Scientist: The target is a TlpA family protein disulfide reductase from Photobacterium.

Target sequence: MIKKMTLLTLLLGGLLNTPFSYAFEDAYGKALSWQGQWKVVNYWAEWCGPCRREIPAFNQLSAELDGQVMMVGVNFDSLTGQALIETMERLNIRFPVLDEPSKIKANLPQPVVLPTTYIVNPQGEPVKMLVGEQSRQDIQKALAAAQSAT

Starting minibinder: SEESERNIRIVEEFAEFIDTQADRFPMLAESGAENLIEYFKEMDKDTLKEALKVMKERLKKTKNPKAKKLIKKLIKEAEKELKK

Predicted starting complex, target first:
Amino acid sequence: MIKKMTLLTLLLGGLLNTPFSYAFEDAYGKALSWQGQWKVVNYWAEWCGPCRREIPAFNQLSAELDGQVMMVGVNFDSLTGQALIETMERLNIRFPVLDEPSKIKANLPQPVVLPTTYIVNPQGEPVKMLVGEQSRQDIQKALAAAQSAT
Amino acid sequence: SEESERNIRIVEEFAEFIDTQADRFPMLAESGAENLIEYFKEMDKDTLKEALKVMKERLKKTKNPKAKKLIKKLIKEAEKELKK
């Protein structure tokens, strides 16, 4: 009778309510930690013209900020595996892109306007939302503002 | 215009985000409201009047007190901008 404990139910309920905090993988299987770094998270799709125009700037920022801030892509169409890799190659995306982007919904709201860019703090909390096409300078300014507010 | 229509869609989608997601993402709700207030400064008056209408219609449907407070703030700032 005591072995049918309400405690187990509470633990399961607690797990369902906790932020999704374990490492994600990119399209190539590399582990990406949601915590510990500032992140710039960019939602994109192949059919999105303004998203495609942003790619060179995001590639440049990713190279410049390597080791300091993680630039991360999320495919809006939820492409995974080989289909995702082939799309990234067609678009010359050189920044990391999450594999299985549907799992990020516990951490970030799904945007309805593309492109959408989030600034995420080292605690894994999204703190800024930038709707529409962003320049390299727009991203750097938003990132600096978010870091200063901390 | 195409820019005006895009701006109205942004207002519509953000108002819905506040209404449905602000409790889960409170810092995004605050940041997005600040970002949208800056957009008001760049909208022509006719577009801003339409944005104001959209936000007022959303407010009628909003039940969450925190969402109501944010939408009211956006309405107040849009009205302030219209008076310039």

Colleague: All structures and binding outcomes here are computed, and none is measured.

Scientist: What happens when the binder takes p.Phe25Trp and p.Tyr39Lys?

Colleague: Predicted binding is improved, and this becomes the parent sequence. Trp25, in a loop, lies against target Asn107, Leu108, Pro109 and Pro126 as Phe did, perhaps covering them more fully. Lys39 in helix 2 loses tyrosine's hydrogen bond to the target's Val131 backbone, and binder Arg6 nears the like-charged target Arg53. Neither substitution can be credited alone.

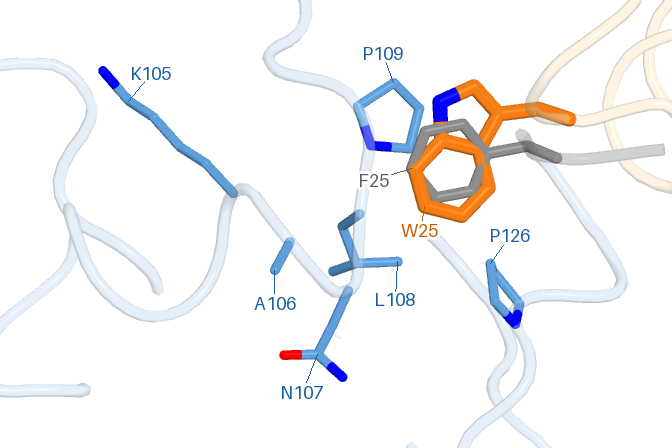
p.Phe25Trp beside target Asn107, Leu108, Pro109 and Pro126, with the old side chain gray, the new one orange and target residues blue. Dashes in these pictures mark polar contacts in a single prediction; some don't hold up in repeat predictions, and the text doesn't count them.

Scientist: And p.Ala33Val, in helix 2?

Colleague: Predicted binding is essentially unchanged, so Ala stays. Neither side chain makes lasting contact with the target.

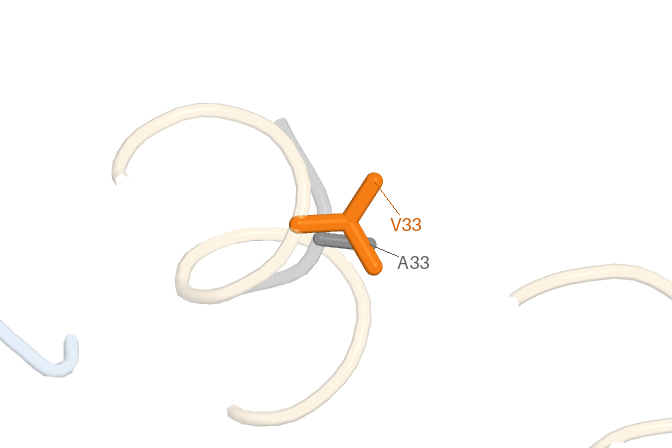
p.Ala33Val, with no target residue near enough to draw.

Scientist: What about p.Arg24Glu with p.Gly32Lys?

Colleague: They reduce predicted binding and are dropped. Arg24 in helix 1 skims target Lys105 and Ala106, while Gly32 in helix 2 skims target Met129. The variant has no reliable placement, so the charge reversal and added bulk remain only possible causes.

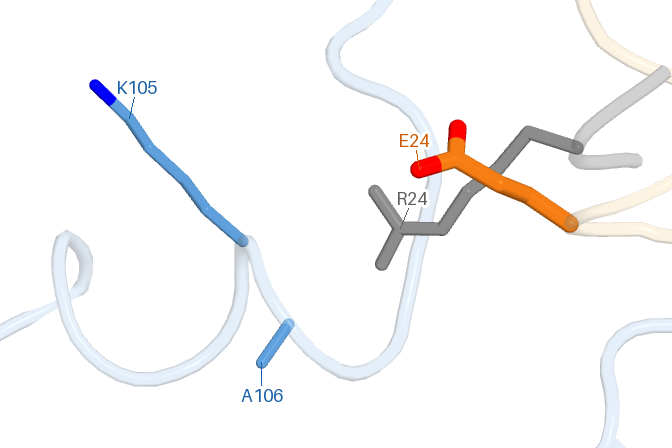
p.Arg24Glu near target Lys105 and Ala106.

Scientist: How does p.Leu28Phe fare?

Colleague: Predicted binding is greatly reduced, and Leu stays. From helix 2, it nestles among target Pro109, Tyr118 and Pro126 through Met129. The Phe variant cannot be positioned with confidence; a rigid ring may fit this largely nonpolar site poorly.

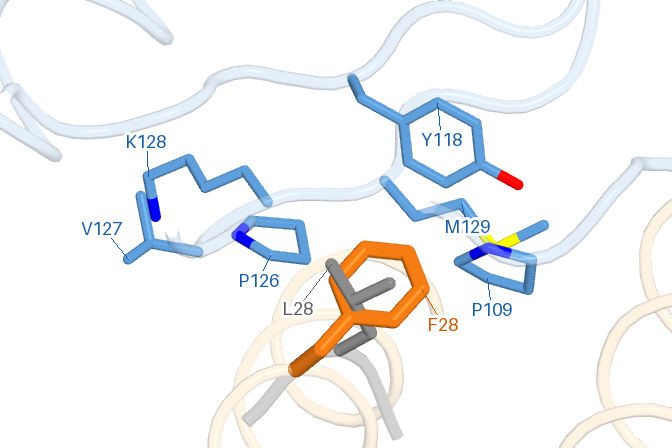
p.Leu28Phe among target Pro109, Tyr118, Pro126 and Met129.

Scientist: And p.Phe17Leu, in helix 1?

Colleague: This improves predicted binding and enters the parent sequence. Leu keeps Phe's contacts with target Pro109 and Met129, and its smaller size may let the helices settle better. Binder Phe14 reaches target Val131, and binder Asn35 hydrogen-bonds to the Met129 backbone. Binder Arg6 leaves target Arg53, though Leu28 loses target Val127.

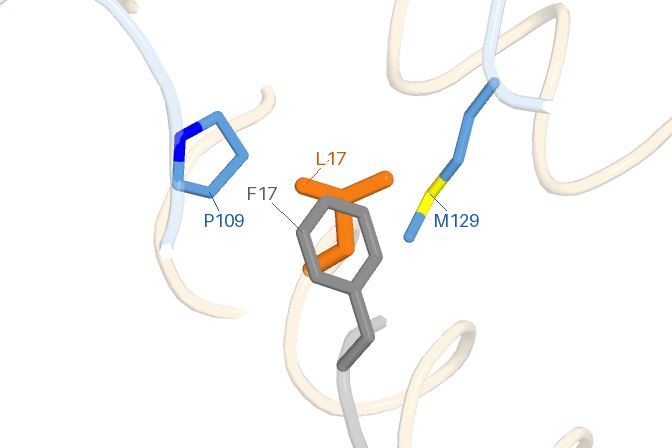
p.Phe17Leu against target Pro109 and Met129.

Scientist: What comes of p.Arg6Tyr plus p.Leu28Met?

Colleague: Predicted binding is about the same, so neither is kept. In helix 1, Tyr6 turns arginine's faint contacts into a firmer one with target Val113 and a hydrogen bond to the Leu114 backbone. Met28 keeps leucine's partners except target Lys128. Binder Leu17 and Phe14 also lose contacts, so gains and losses may cancel.

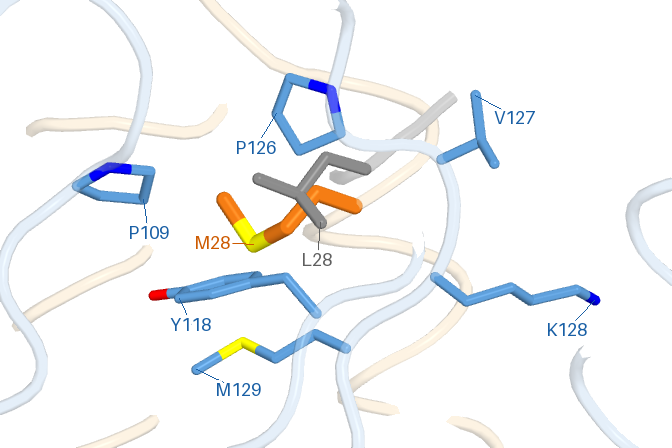
p.Leu28Met amid target Pro109, Tyr118, Pro126 and Met129.

Scientist: What does p.Gln21Asn do?

Colleague: Predicted binding is improved, giving a new parent sequence. In helix 1, Gln has no stable target contact, and the shorter Asn merely brushes target Pro109. The benefit may be indirect: binder Phe14 gains target Val112 and binder Asn35 gains Val131, although Leu28 loses Lys128.

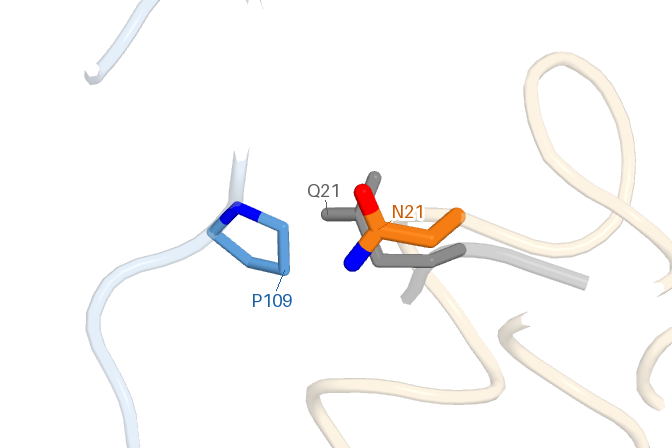
p.Gln21Asn near target Pro109.

Scientist: And p.Leu17Ala?

Colleague: Predicted binding is sharply reduced, so Leu remains. In this parent sequence it only grazes target Pro109, Val112 and Met129, but Ala loses even that, probably leaving a gap. Binder Asn35 also loses its Met129 hydrogen bond, and new contacts elsewhere apparently cannot compensate.

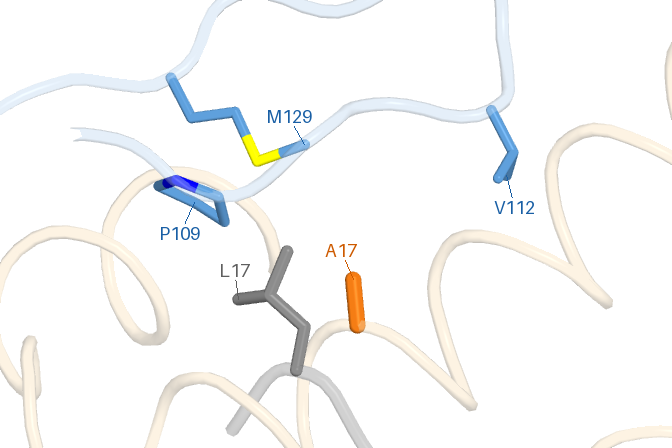
p.Leu17Ala beside target Pro109, Val112 and Met129.

Scientist: What about p.Ala15Leu together with p.Gly32Ala?

Colleague: The pair improves predicted binding and joins the parent sequence. Position 15 in helix 1 stays off the target, Ala32 skims target Met129 as Gly did, and binder Phe14 loses target Val112. Contacts do not explain the gain. Replacing glycine may steady helix 2, but this step cannot separate the substitutions.

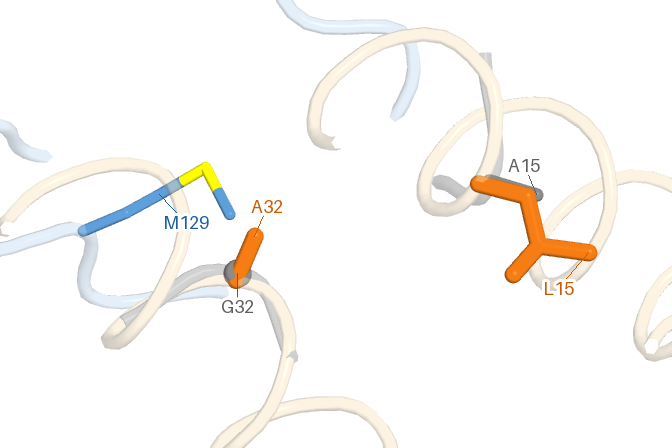
p.Gly32Ala and p.Ala15Leu, with target Met129.

Scientist: How about p.Ile10Met and p.Leu28His?

Colleague: Predicted binding is greatly reduced, and both are discarded. Ile10 in helix 1 rests on target Val113, and Leu28 fills its usual site, but the variant yields no dependable binding arrangement. A polar ring at 28 is a plausible cause, though Met10 may contribute.

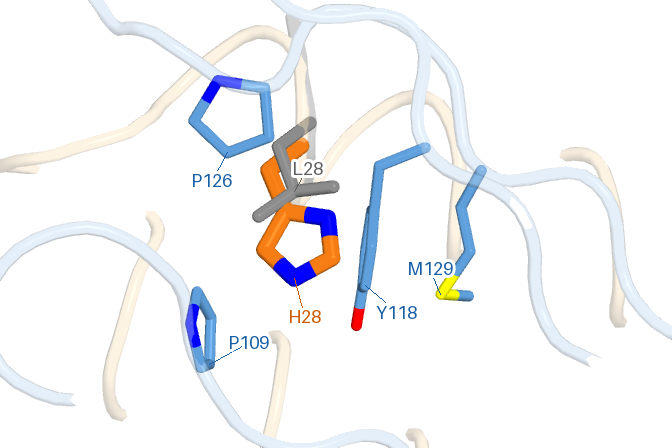
p.Leu28His among target Pro109, Tyr118, Pro126 and Met129.

Scientist: And p.Leu28Val?

Colleague: That reduces predicted binding, so Leu is retained. Val still meets target Pro109, Tyr118 and Pro126 but misses Met129, as binder Phe14 now does too. It is probably too short, and it favors helices less than Leu.

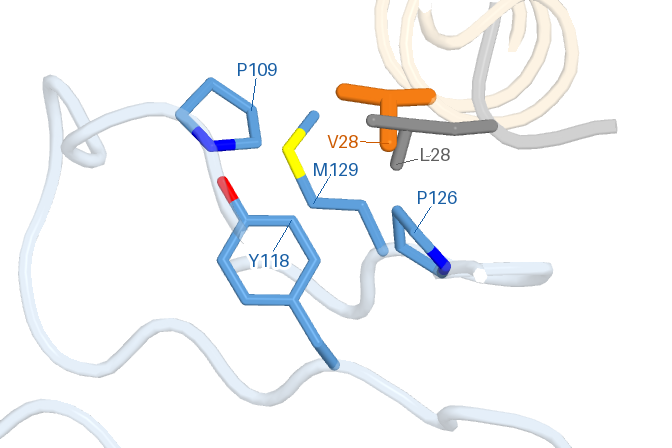
p.Leu28Val with target Pro109, Tyr118, Pro126 and Met129.

Scientist: What follows from p.Glu16Val and p.Glu42Lys?

Colleague: Predicted binding is effectively unchanged, and the parent sequence stands. These positions, in helices 1 and 2 respectively, stay clear of the target before and after, which may be why their charge matters little.

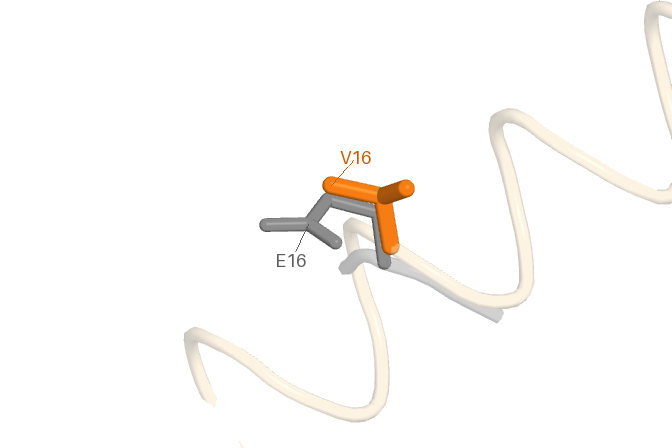
p.Glu16Val, with no target residue within drawing range.

Scientist: How does p.Leu17Gln do?

Colleague: Predicted binding is strongly reduced, and Gln is rejected. Leu now sits snugly against target Pro109 and Met129, whereas Gln only brushes Gln110 and Met129. A polar amide seems ill suited to this greasy patch.

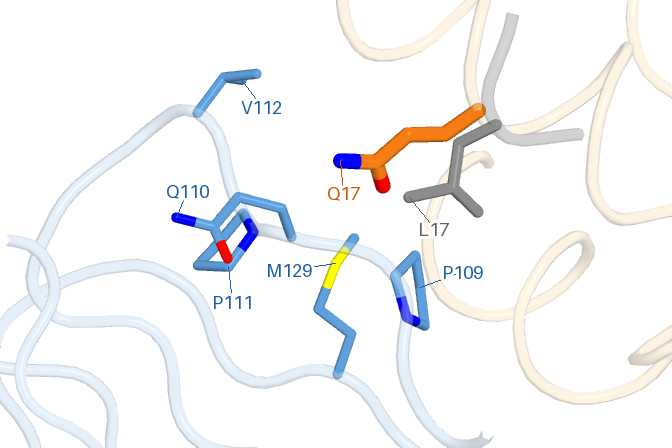
p.Leu17Gln near target Pro109, Gln110 and Met129.

Scientist: And p.Leu17Phe with p.Leu28Pro?

Colleague: Together they greatly reduce predicted binding and are dropped. Phe17 keeps leucine's contacts, but Pro28 loses target Met129, and binder Glu34 loses its salt bridge to target Lys128. Proline may distort helix 2, though Phe17 was already less favorable than Leu.

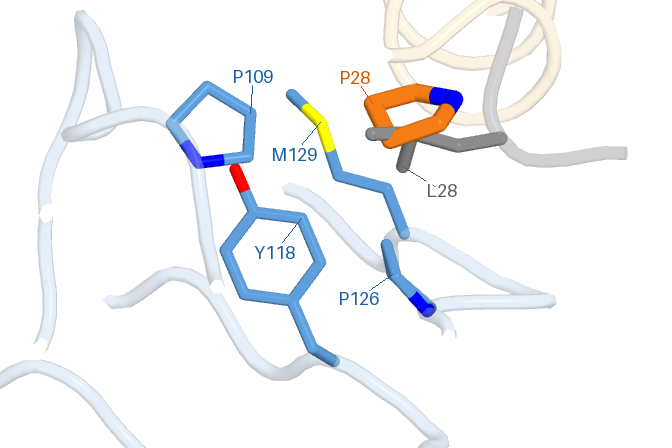
p.Leu28Pro beside target Pro109, Tyr118, Pro126 and Met129.

Scientist: What about p.Leu17Thr and p.Phe40Tyr?

Colleague: Predicted binding is much reduced, so neither carries forward. Thr17 holds target Met129 but loses Pro109, while position 40 in helix 2 stays off the target. Binder Glu13 gains a hydrogen bond to the target's Val112 backbone, but the Glu34 salt bridge disappears. Small, polar Thr is the likelier cause, although Tyr40 could disturb the fold.

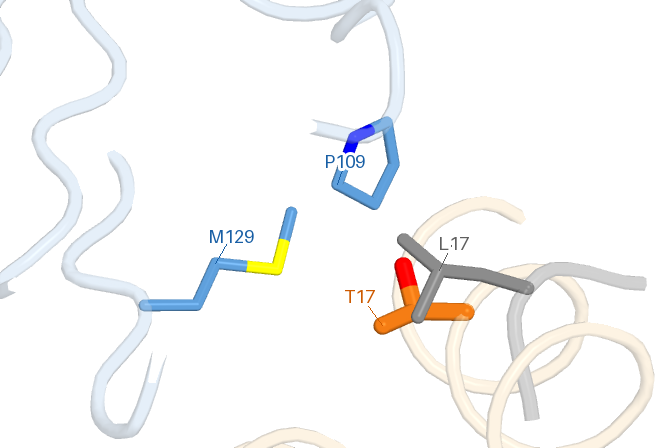
p.Leu17Thr next to target Pro109 and Met129.

Scientist: And p.Leu28Met with p.Glu34Trp?

Colleague: Predicted binding is roughly unchanged, and the parent sequence stays. Flexible, nonpolar Met28 keeps all of leucine's partners. Trp34 in helix 2 gives up the salt bridge to target Lys128 and finds no replacement, suggesting that bridge is dispensable, at least alongside Met28.

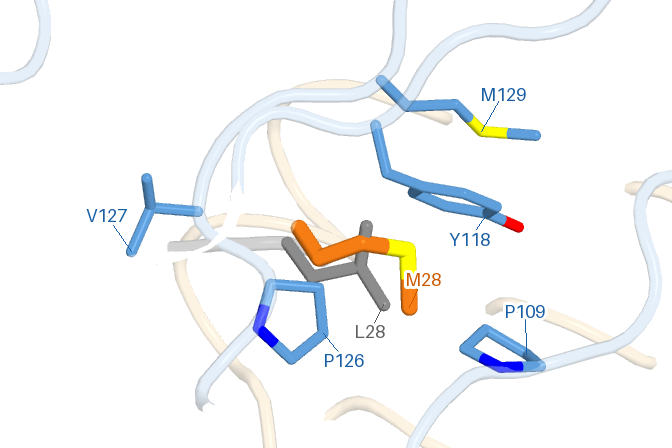
p.Leu28Met with target Pro109, Tyr118, Pro126 and Met129.

Scientist: Which design comes out best overall?

Colleague: The one carrying p.Ala15Leu, p.Phe17Leu, p.Gln21Asn, p.Phe25Trp, p.Gly32Ala and p.Tyr39Lys. Its predicted binding is greatly improved over the start, and its interface is modelled with confidence.

Final sequence: SEESERNIRIVEEFLELIDTNADRWPMLAESAAENLIEKFKEMDKDTLKEALKVMKERLKKTKNPKAKKLIKKLIKEAEKELKK

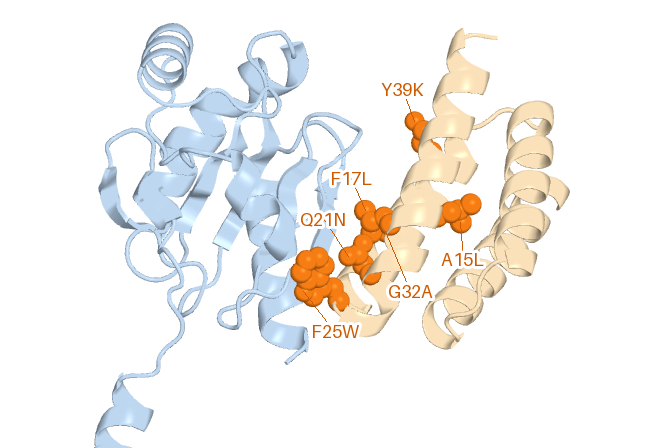
The final complex, with the target pale blue, the binder pale orange and side chains that differ from the start as orange spheres.

Scientist: So what does this target want from a binder?

Colleague: The predictions favor medium-sized, nonpolar side chains around target Pro109 and Met129. Binder position 17 does best with Leu. Position 28, which also meets target Tyr118 and Pro126, favors Leu and tolerates Met in the combinations tried.

Around them, binder Trp25 covers target Asn107 to Pro109 and Pro126, Phe14 covers Met129 and Val131, and Ile10 meets Val113. Binder Ser31 and Asn35 hydrogen-bond to the target's Met129 backbone, and Arg24 to that of Ala106, though these roles are not tested singly. Asn is preferred to Gln at 21, and Ala32 is favored as a pair with Leu15.

The predictions argue against small or polar residues at 17, against Phe or Val at 28, and, less certainly, against His or Pro there and Glu24 combined with Lys32.